# Reading a nanobody interface with a GntR-type protein, edit by edit

Target, an HTH GntR-type domain-containing protein: MNPEQSDTREPLRRVGLIDQAAARFRDEVVSGRWPVGERIPTEVALVAEFGIGRNTVREALQSLVHAGLLRREQGRGTFVISRSELTGTLERQLAGGSRRHYLELRLALDSTAASLAAASRTDGDVVLLRDLRDRREETWSTDDPDARASADLDLHRAIVEATHNPLYVTLYSSMLDVFAVHMRDEENEDEDAAHRHHHELVEAIADADADRAAGAVAAIMDPFLR

Starting binder, a 116-residue nanobody (VHH): QVQLQESGGGLVQPGGSLRLSCAASGDILGFYNMGWYRQSPGKQRELVATIFSLGNTFHVYSVKGRFTISRENAKNAWYLQMNSLKPEDTGVYYCHAHSRDDGISWGQGTQVTVSS

Structure prediction before any mutation:
């Protein structure tokens, strides 16, 4: 389909179509059909695939770049950098924080998430938490620190999901992505202690023990905040 | 009770690709998470990939870079794109969902066989 070349002559229709295209592209990002860290299809391919004009594609993509979901890299294409507009906004607003400030914020949020998860978790939550803990532990036998950081983030994301508080889930899941960018180098050199504390964290949640769960988060974070 | 139905399994040569699909009988927007497990011959069922409620994904290390989980909320479905398949990927693949109303739900499984 060849889009109309007179978009500027009918600005209300053009804006509406741009919004519709942006929504479709956002769905590709959110669904994972365009994975985080990967290049999206070219503008030419998007014109062909979605049957819309080149200017509409550009404006829709620009809105997703502005929202923090995509980043244009001159001469290399456009890449997905986040699944969440909230994450993109938080990255911009929280830029320049010190590593210690990120750690203090993470401690406060993770402790509360662990306590709430202990109170609200289902048996299904516990199954996933134990699976993710075990997969996290397995990454320590690899030479891939990004895999270790990713697995740690996924475990803590699952703890936030187990609060079943949709406001907490929305806000904090986006905060974890910001933390991952700014705290990539903090893996604890004491591997055995890290494994013990993450085991205690998951089991405290499984036992529905909010104080133990918060205490396990504090134990995880303490070496980095001293 | 939500029902889950897998499709897309089959026989493929090493290096090949398959796309698994899971269709849910109800609205998936309220699900806490959804994903895929597999059971290789003689082994326990193990997690392969999951999508969290807001769309973030997890993939186990052994499939990272080769498999991609995704979902289509409008079709109440999620998918596992499996590329660069290896004989060790052989097994029965089960789709899986966790929701408030139904707890944990499983599909019946679809066979994936990777052999020359």
């Amino acid at each position: 389909m060849n889009p109309e070349q007179s978009d500027t002559r009918e600005p209300l229709r053009r804006v509406g179509l741009i919004d519709q295209a942006a929504a479709r592209f956002r769905d590709e990002v959110v669904s994972g059909r365009w994975p985080v860290g990967e290049r999206i299809p070219t503008e030419v391919a998007l014109v062909a695939e979605f049957g819309i004009g080149r200017n509409t594609v550009r404006e829709a993509l620009q809105s997703l770049v502005h929202a923090g979901l995509l980043r244009r890299e001159q001469g290399r294409g456009t890449f997905v950098i986040s699944r969440s507009e909230l994450t993109g906004t938080l990255e911009r607003q929280l830029a320049g924080g010190s590593r210690r400030h990120y750690l203090e914020l993470r401690l406060a949020l993770d402790s509360t998430a662990a306590s709430l998860a202990a109170a609200s978790r289902t048996d299904g939550d516990v199954v996933l938490l134990r699976d993710l803990r075990d997969r996290r532990e397995e990454t320590w036998s690899t030479d891939d620190p990004d895999a270790r950081a990713s697995a740690d983030l996924d475990l803590h994301r699952a703890i936030v999901e187990a609060t079943h508080n949709p406001l907490y889930v929305t806000l904090y899941s986006s905060m974890l992505d910001v933390f991952a960018v700014h705290m990539r180098d903090e893996e604890n050199e004491d591997e055995d202690a890290a494994h013990r504390h993450h085991h205690e964290l998951v089991e405290a949640i499984a036992d529905a023990d909010a104080d133990r769960a918060a205490g396990a988060v504090a134990a995880i974070m303490d070496p980095f905040l001293r | 009770q939500v029902q889950l139905q897998e499709s897309g399994g089959g026989l493929v040569q090493p290096g090949g690709s398959l796309r698994l699909s899971c269709a849910a009988s109800g609205d998936i927007l309220g699900f806490y998470n959804m994903g895929w497990y597999r059971q290789s011959p003689g082994k326990q069922r193990e997690l392969v990939a999951t999508i969290f409620s807001l769309g973030n994904t997890f993939h186990v290390y052994s499939v990272k870079g080769r498999f991609t989980i995704s979902r289509e909320n409008a079709k109440n479905a999620w998918y596992l794109q499996m590329n660069s398949l290896k004989p060790e990927d052989t097994g029965v693949y089960y789709c899986h969902a966790h929701s408030r109303d139904d707890g944990i739900s499983w599909g019946q499984g679809t066979q994936v066989t990777v052999s020359s």

The site is mostly helical, combining the target's hydrophobic L128, L132 and V169 with charged residues such as D131, R135, D154, R157 and E161. The starting nanobody meets it with CDR2 and nearby framework, flanked by contacts from CDR1 and CDR3. Numbering is sequential along each chain and follows no antibody scheme.

Everything said here about structure and binding comes from computational prediction, not measurement. Each round edits the current lead and is judged against it.

## Round 1: F52M and G55R

Together, the CDR2 edits F52M and G55R are predicted to be strongly deleterious. In the starting design, F52 rests against target L132, R157, A158 and E161, while the G55 backbone hydrogen-bonds to target R83. The variant cannot be placed with confidence. Methionine lacks the flat, rigid ring, and arginine could bring positive charge near R83, so either edit might be responsible.

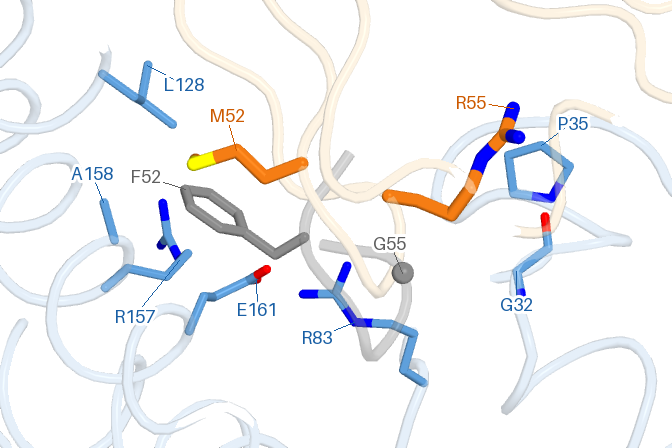
F52M and G55R with target residues including R83, R157 and E161, with old side chains in gray, new ones in orange and target residues in blue. Here and below, any dashes link polar atoms that lie close in one sampled model; the description keeps to bonds found in a majority of the models.

## Round 2: L54R

L54R, in CDR2, is inferior by the score. The leucine lies against target V169 and T170, whereas the arginine finds no lasting partner and the nanobody adopts a different pose. A long, charged side chain is probably a poor match for this largely nonpolar patch.

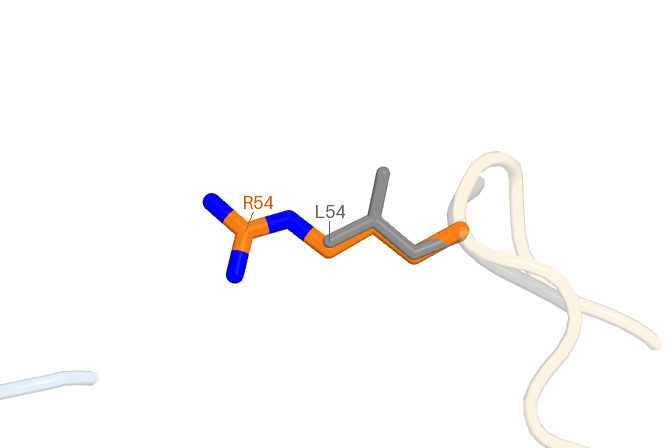
L54R, with the old binder laid onto the new pose and no target residue near enough to draw.

## Round 3: F52A and F58H

Combining F52A and F58H in CDR2 proves far inferior by the score. Both phenylalanines touch target L132, and F58 also reaches target R135 and D154. With one ring removed and the other made smaller and polar, no reliable pose emerges. Lost hydrophobic contact is a plausible cause, though the two edits cannot be separated.

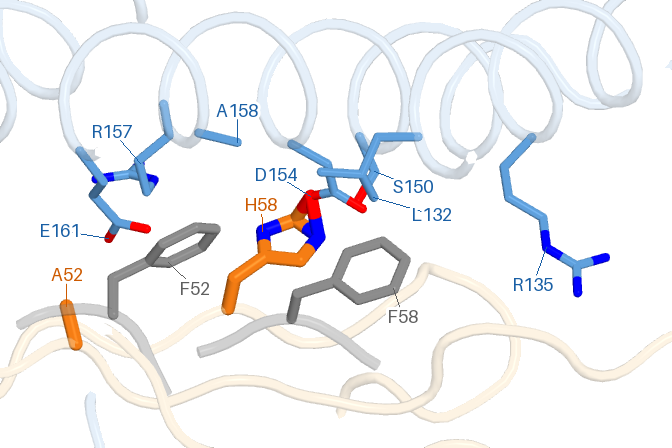
F52A and F58H with target residues including L132, R135, D154 and E161.

## Round 4: S53G and N56D

The CDR2 pair S53G and N56D is predicted to be highly deleterious. S53 hydrogen-bonds to target E161 through both backbone and side chain, and N56 leans on target R157. In the shifted pose, G53 holds no stable contact. D56 hydrogen-bonds to target S173 but sits near the like charge of E161. Binder F52 also trades target L132 for L128, and L54 leaves target T170. Repulsion and a more flexible loop may both contribute.

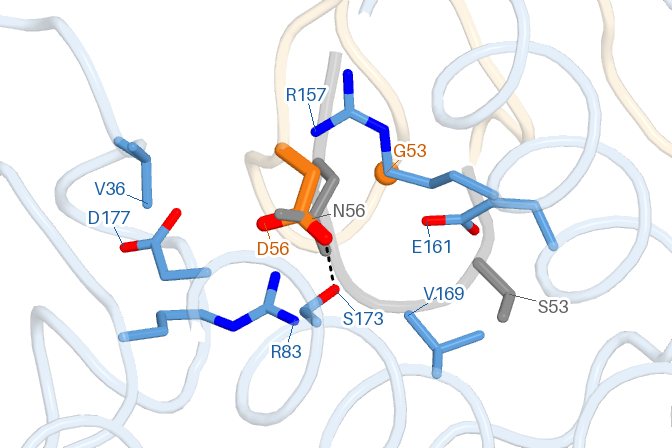
S53G and N56D with target residues including R157, E161 and S173.

## Round 5: S53P and L54Q

With S53P and L54Q, the design is markedly inferior by the score. The modelling settles on no dependable pose to replace S53's bonds to target E161 and L54's contact with target V169 and T170. Proline has neither a hydroxyl nor a backbone NH to donate, and glutamine makes a hydrophobic position polar. Either could unsettle CDR2.

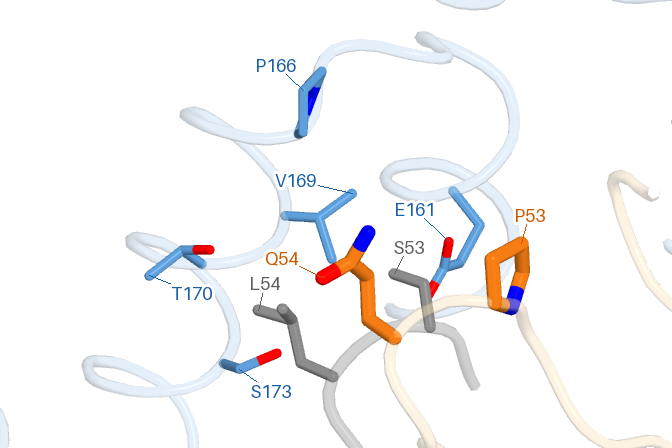
S53P and L54Q with target residues including E161, V169 and T170.

## Round 6: L54I and N56V

L54I together with N56V is predicted to be severely deleterious. The lead sets L54 against target V169 and T170 and N56 against target R157, but the variant's placement is uncertain. Both new side chains branch at the beta carbon, which may strain the loop, and valine cannot form asparagine's side-chain hydrogen bonds. Whether isoleucine alone would be tolerated remains open.

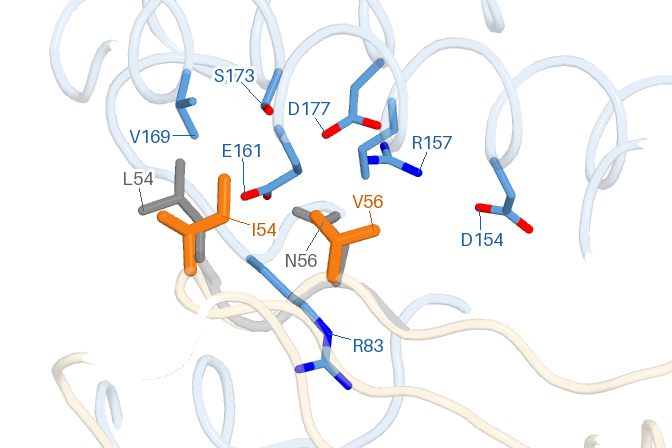
L54I and N56V, with the variant laid onto the earlier design's pose, alongside target residues including R157, E161 and V169.

## Round 7: S53K

The single edit S53K is predicted to be deleterious. Lysine might be expected to pair with target E161, yet it gives up serine's hydrogen bonds and makes no persistent contact. Its neighbours rearrange: N56 bonds to E161, F52 moves from target L132 and R157 to L128, and L54 exchanges target T170 for P166. An opposite charge nearby does not guarantee a salt bridge.

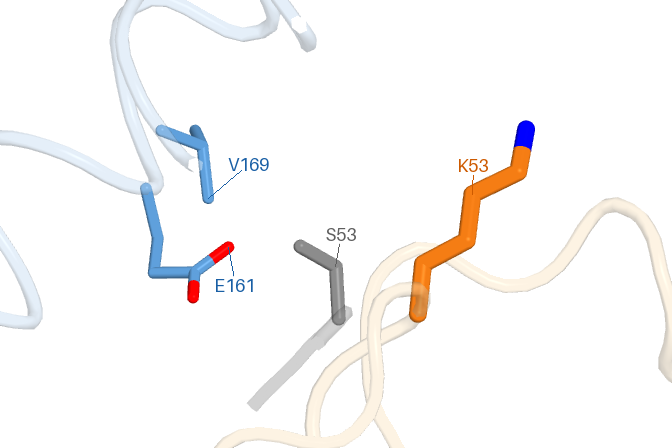
S53K with target E161 and V169.

## Round 8: F58I and I104E

F58I in CDR2 and I104E in CDR3 yield a design that is superior by the score, and both are carried forward in the current lead. I58 keeps the phenylalanine's contacts with target L132 and D154 but not R135. E104 touches target G124, as the isoleucine did.

The pose shifts. Binder F52 leaves target L132 and R157 for L128, L54 gains target P166, and N56 picks up a hydrogen bond to target E161 as S53 loses one. A smaller hydrophobic residue at 58 may let the loop settle better, but neither edit is tested alone. Similar rearrangements accompany S53K, so they cannot by themselves explain the gain.

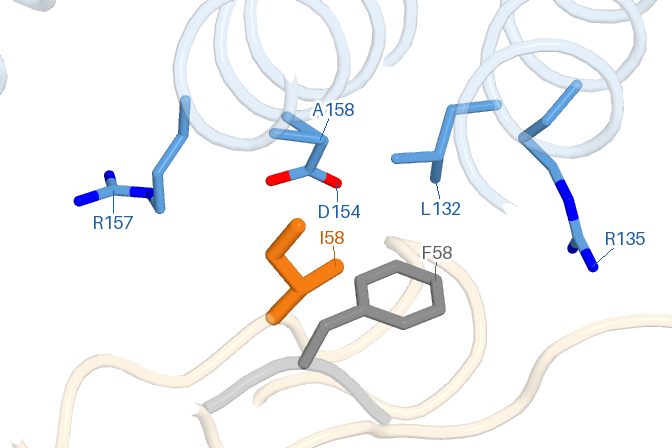
F58I with target L132, R135, D154, R157 and A158.

## Round 9: F52I and N56Q

The prediction for F52I with N56Q is strongly deleterious. In the current lead, F52 lies against target L128 and E161, and N56 hydrogen-bonds to target E161 and S173. The variant has no trustworthy pose. The edits preserve hydrophobicity and an amide respectively, which suggests that shape or reach matters at one or both positions.

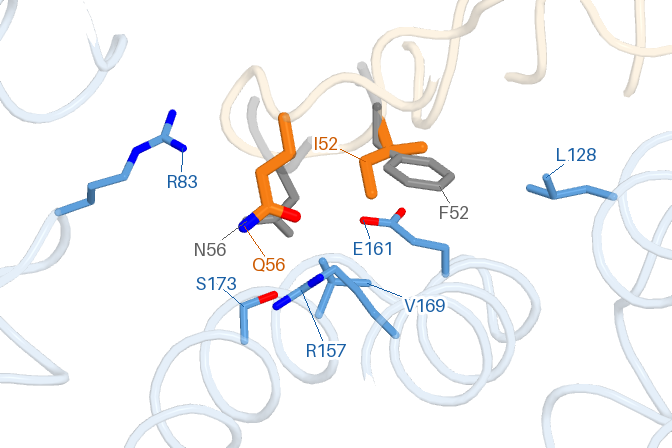
F52I and N56Q with target residues including L128, E161 and S173.

## Round 10: Y32F

Y32F, in CDR1, comes out far inferior by the score. The phenylalanine keeps tyrosine's contact with target H164 and adds P166, but the pose shifts and framework V60 loses target R135. Only a hydroxyl has been removed, and it has no evident hydrogen bond to the target. The contacts do not readily explain so large a penalty.

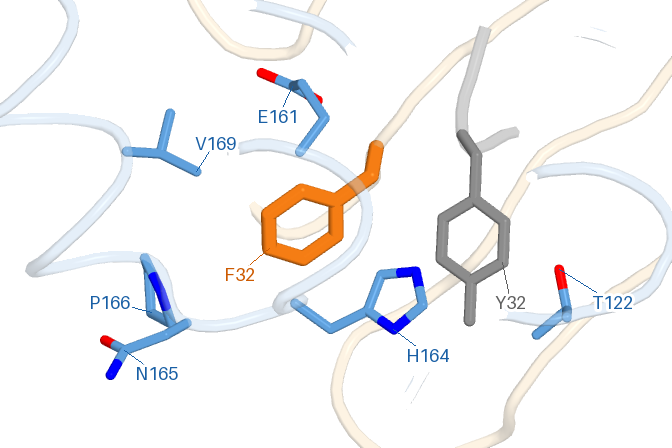
Y32F with target residues including T122, H164 and P166.

## Round 11: I58V

I58V is predicted to be sharply deleterious. Isoleucine touches target L132 and D154, while valine, one carbon smaller, retains only D154. Position 58 appears to need enough hydrophobic reach to meet L132, which both phenylalanine and isoleucine supply.

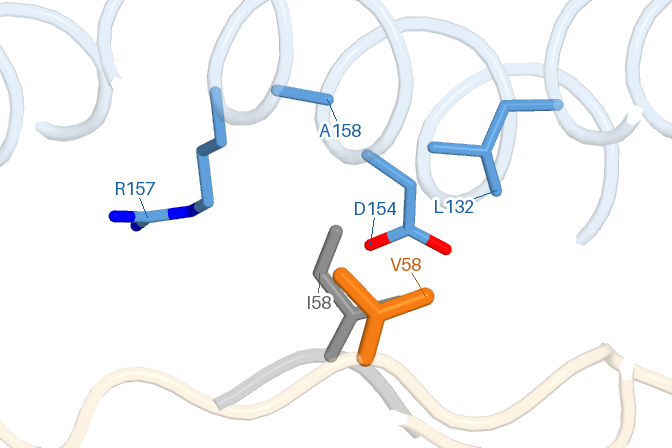
I58V with target L132, D154, R157 and A158.

## Round 12: L54N

By the score, L54N is greatly inferior. The leucine nestles against target P166 and V169, with its backbone hydrogen-bonded to target R83. Asparagine instead bonds to target E161 and S173 in a shifted pose. As with L54R, giving up the nonpolar contact seems costly, and here new hydrogen bonds do not compensate.

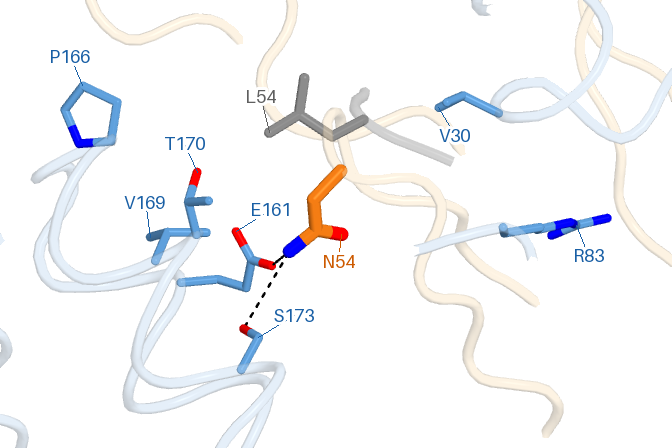
L54N with target residues including R83, E161, P166, V169 and S173.

## Round 13: H98N

H98N, in CDR3, is predicted to be beneficial and is carried forward in the current lead. Histidine hydrogen-bonds to target T122 and rests against G124 and D125. Asparagine keeps the T122 bond and the G124 contact while forming a hydrogen bond to D125, and binder Y32 now touches T122 as well. The compact amide probably suits this polar spot better than the ring does.

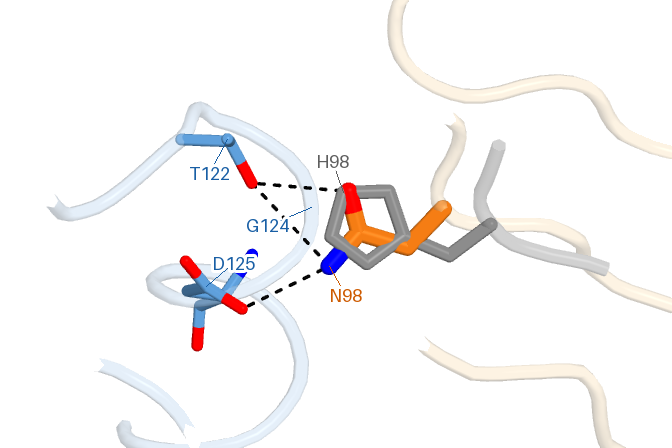
H98N with target T122, G124 and D125.

## Round 14: I58W and H96N

Pairing I58W in CDR2 with H96N in CDR3 is predicted to be highly deleterious. I58 contacts target L132 and D154, whereas H96 only grazes target G124. No convincing pose is found for the variant. Tryptophan may be too bulky for the space by L132, although H96 could have a supporting role within the nanobody.

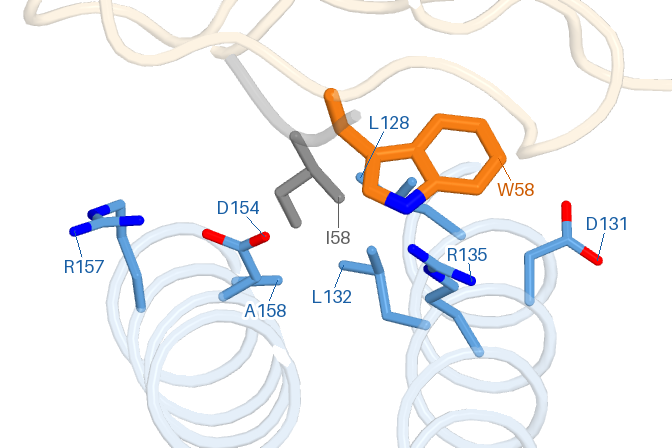
I58W with target residues including L128, L132, R135 and D154.

## Round 15: R100P and D102E

The CDR3 edits R100P and D102E are predicted to be roughly neutral, and the current lead stands. Neither position engages the target consistently before or after, which probably explains the tolerance.

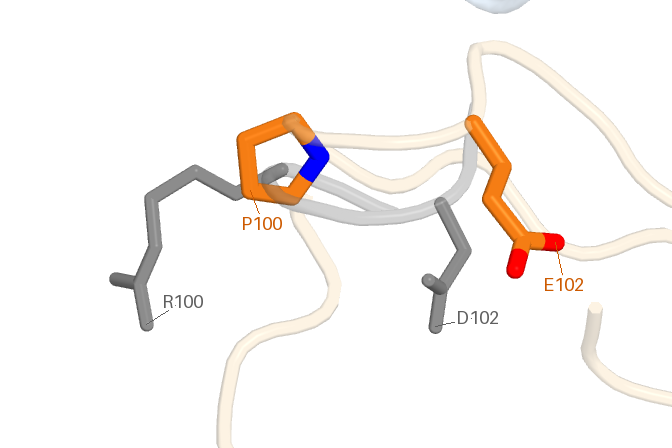
R100P and D102E, with no target residue near enough to draw.

## Round 16: R100P

On its own, R100P leaves the score essentially unchanged and is not kept. Neither arginine nor proline holds a contact with the target. This also suggests that the previous round hides no large opposing effects.

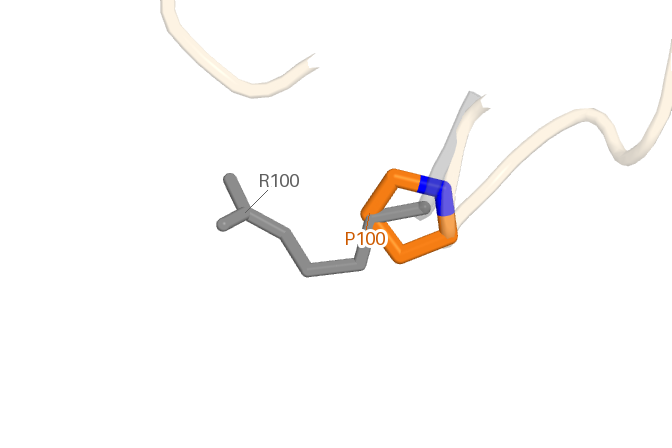
R100P, with no target residue close enough to show.

## The resulting design

The best design is the one from round 13, carrying F58I, H98N and I104E. It is far superior to the start by the score, and its interface is predicted with confidence.

Final sequence: QVQLQESGGGLVQPGGSLRLSCAASGDILGFYNMGWYRQSPGKQRELVATIFSLGNTIHVYSVKGRFTISRENAKNAWYLQMNSLKPEDTGVYYCHANSRDDGESWGQGTQVTVSS

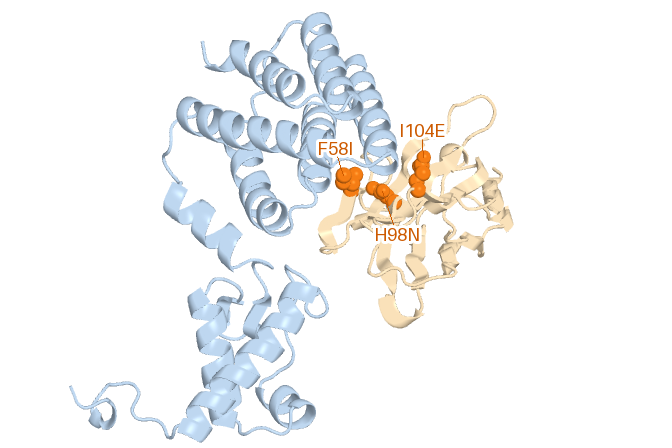
The final complex, with the target in pale blue, the binder in pale orange and side chains that differ from the start as orange spheres.

## What this target wants from a binder

The predictions favor a CDR2 with closely fitted hydrophobic side chains: F52 against target L128, L54 against target P166 and V169, and I58 against target L132. Between them, N56 offers a short, neutral amide to target E161 and S173. Support for F52 and N56 is less direct, since each is changed only in paired edits.

On the flanks, the predictions favor tyrosine at binder position 32, beside target T122 and H164, and asparagine at 98, bonding to target T122 and D125. E104 touches target G124, but its own contribution is unknown. The framework, never edited, completes the modelled interface: Y37 and L47 meet the target helix around D131, E46 forms a salt bridge with target R135, and Y61 and K64 reach target S150.

The edits to avoid, by these predictions, are polar or charged residues at binder position 54, valine at 58, lysine at 53 and phenylalanine at 32. Paired edits also caution against removing the ring at 52, placing an acid at 56 near target E161, or putting tryptophan at 58. Binder positions 100 and 102 appear to tolerate the edits tried, with no predicted gain.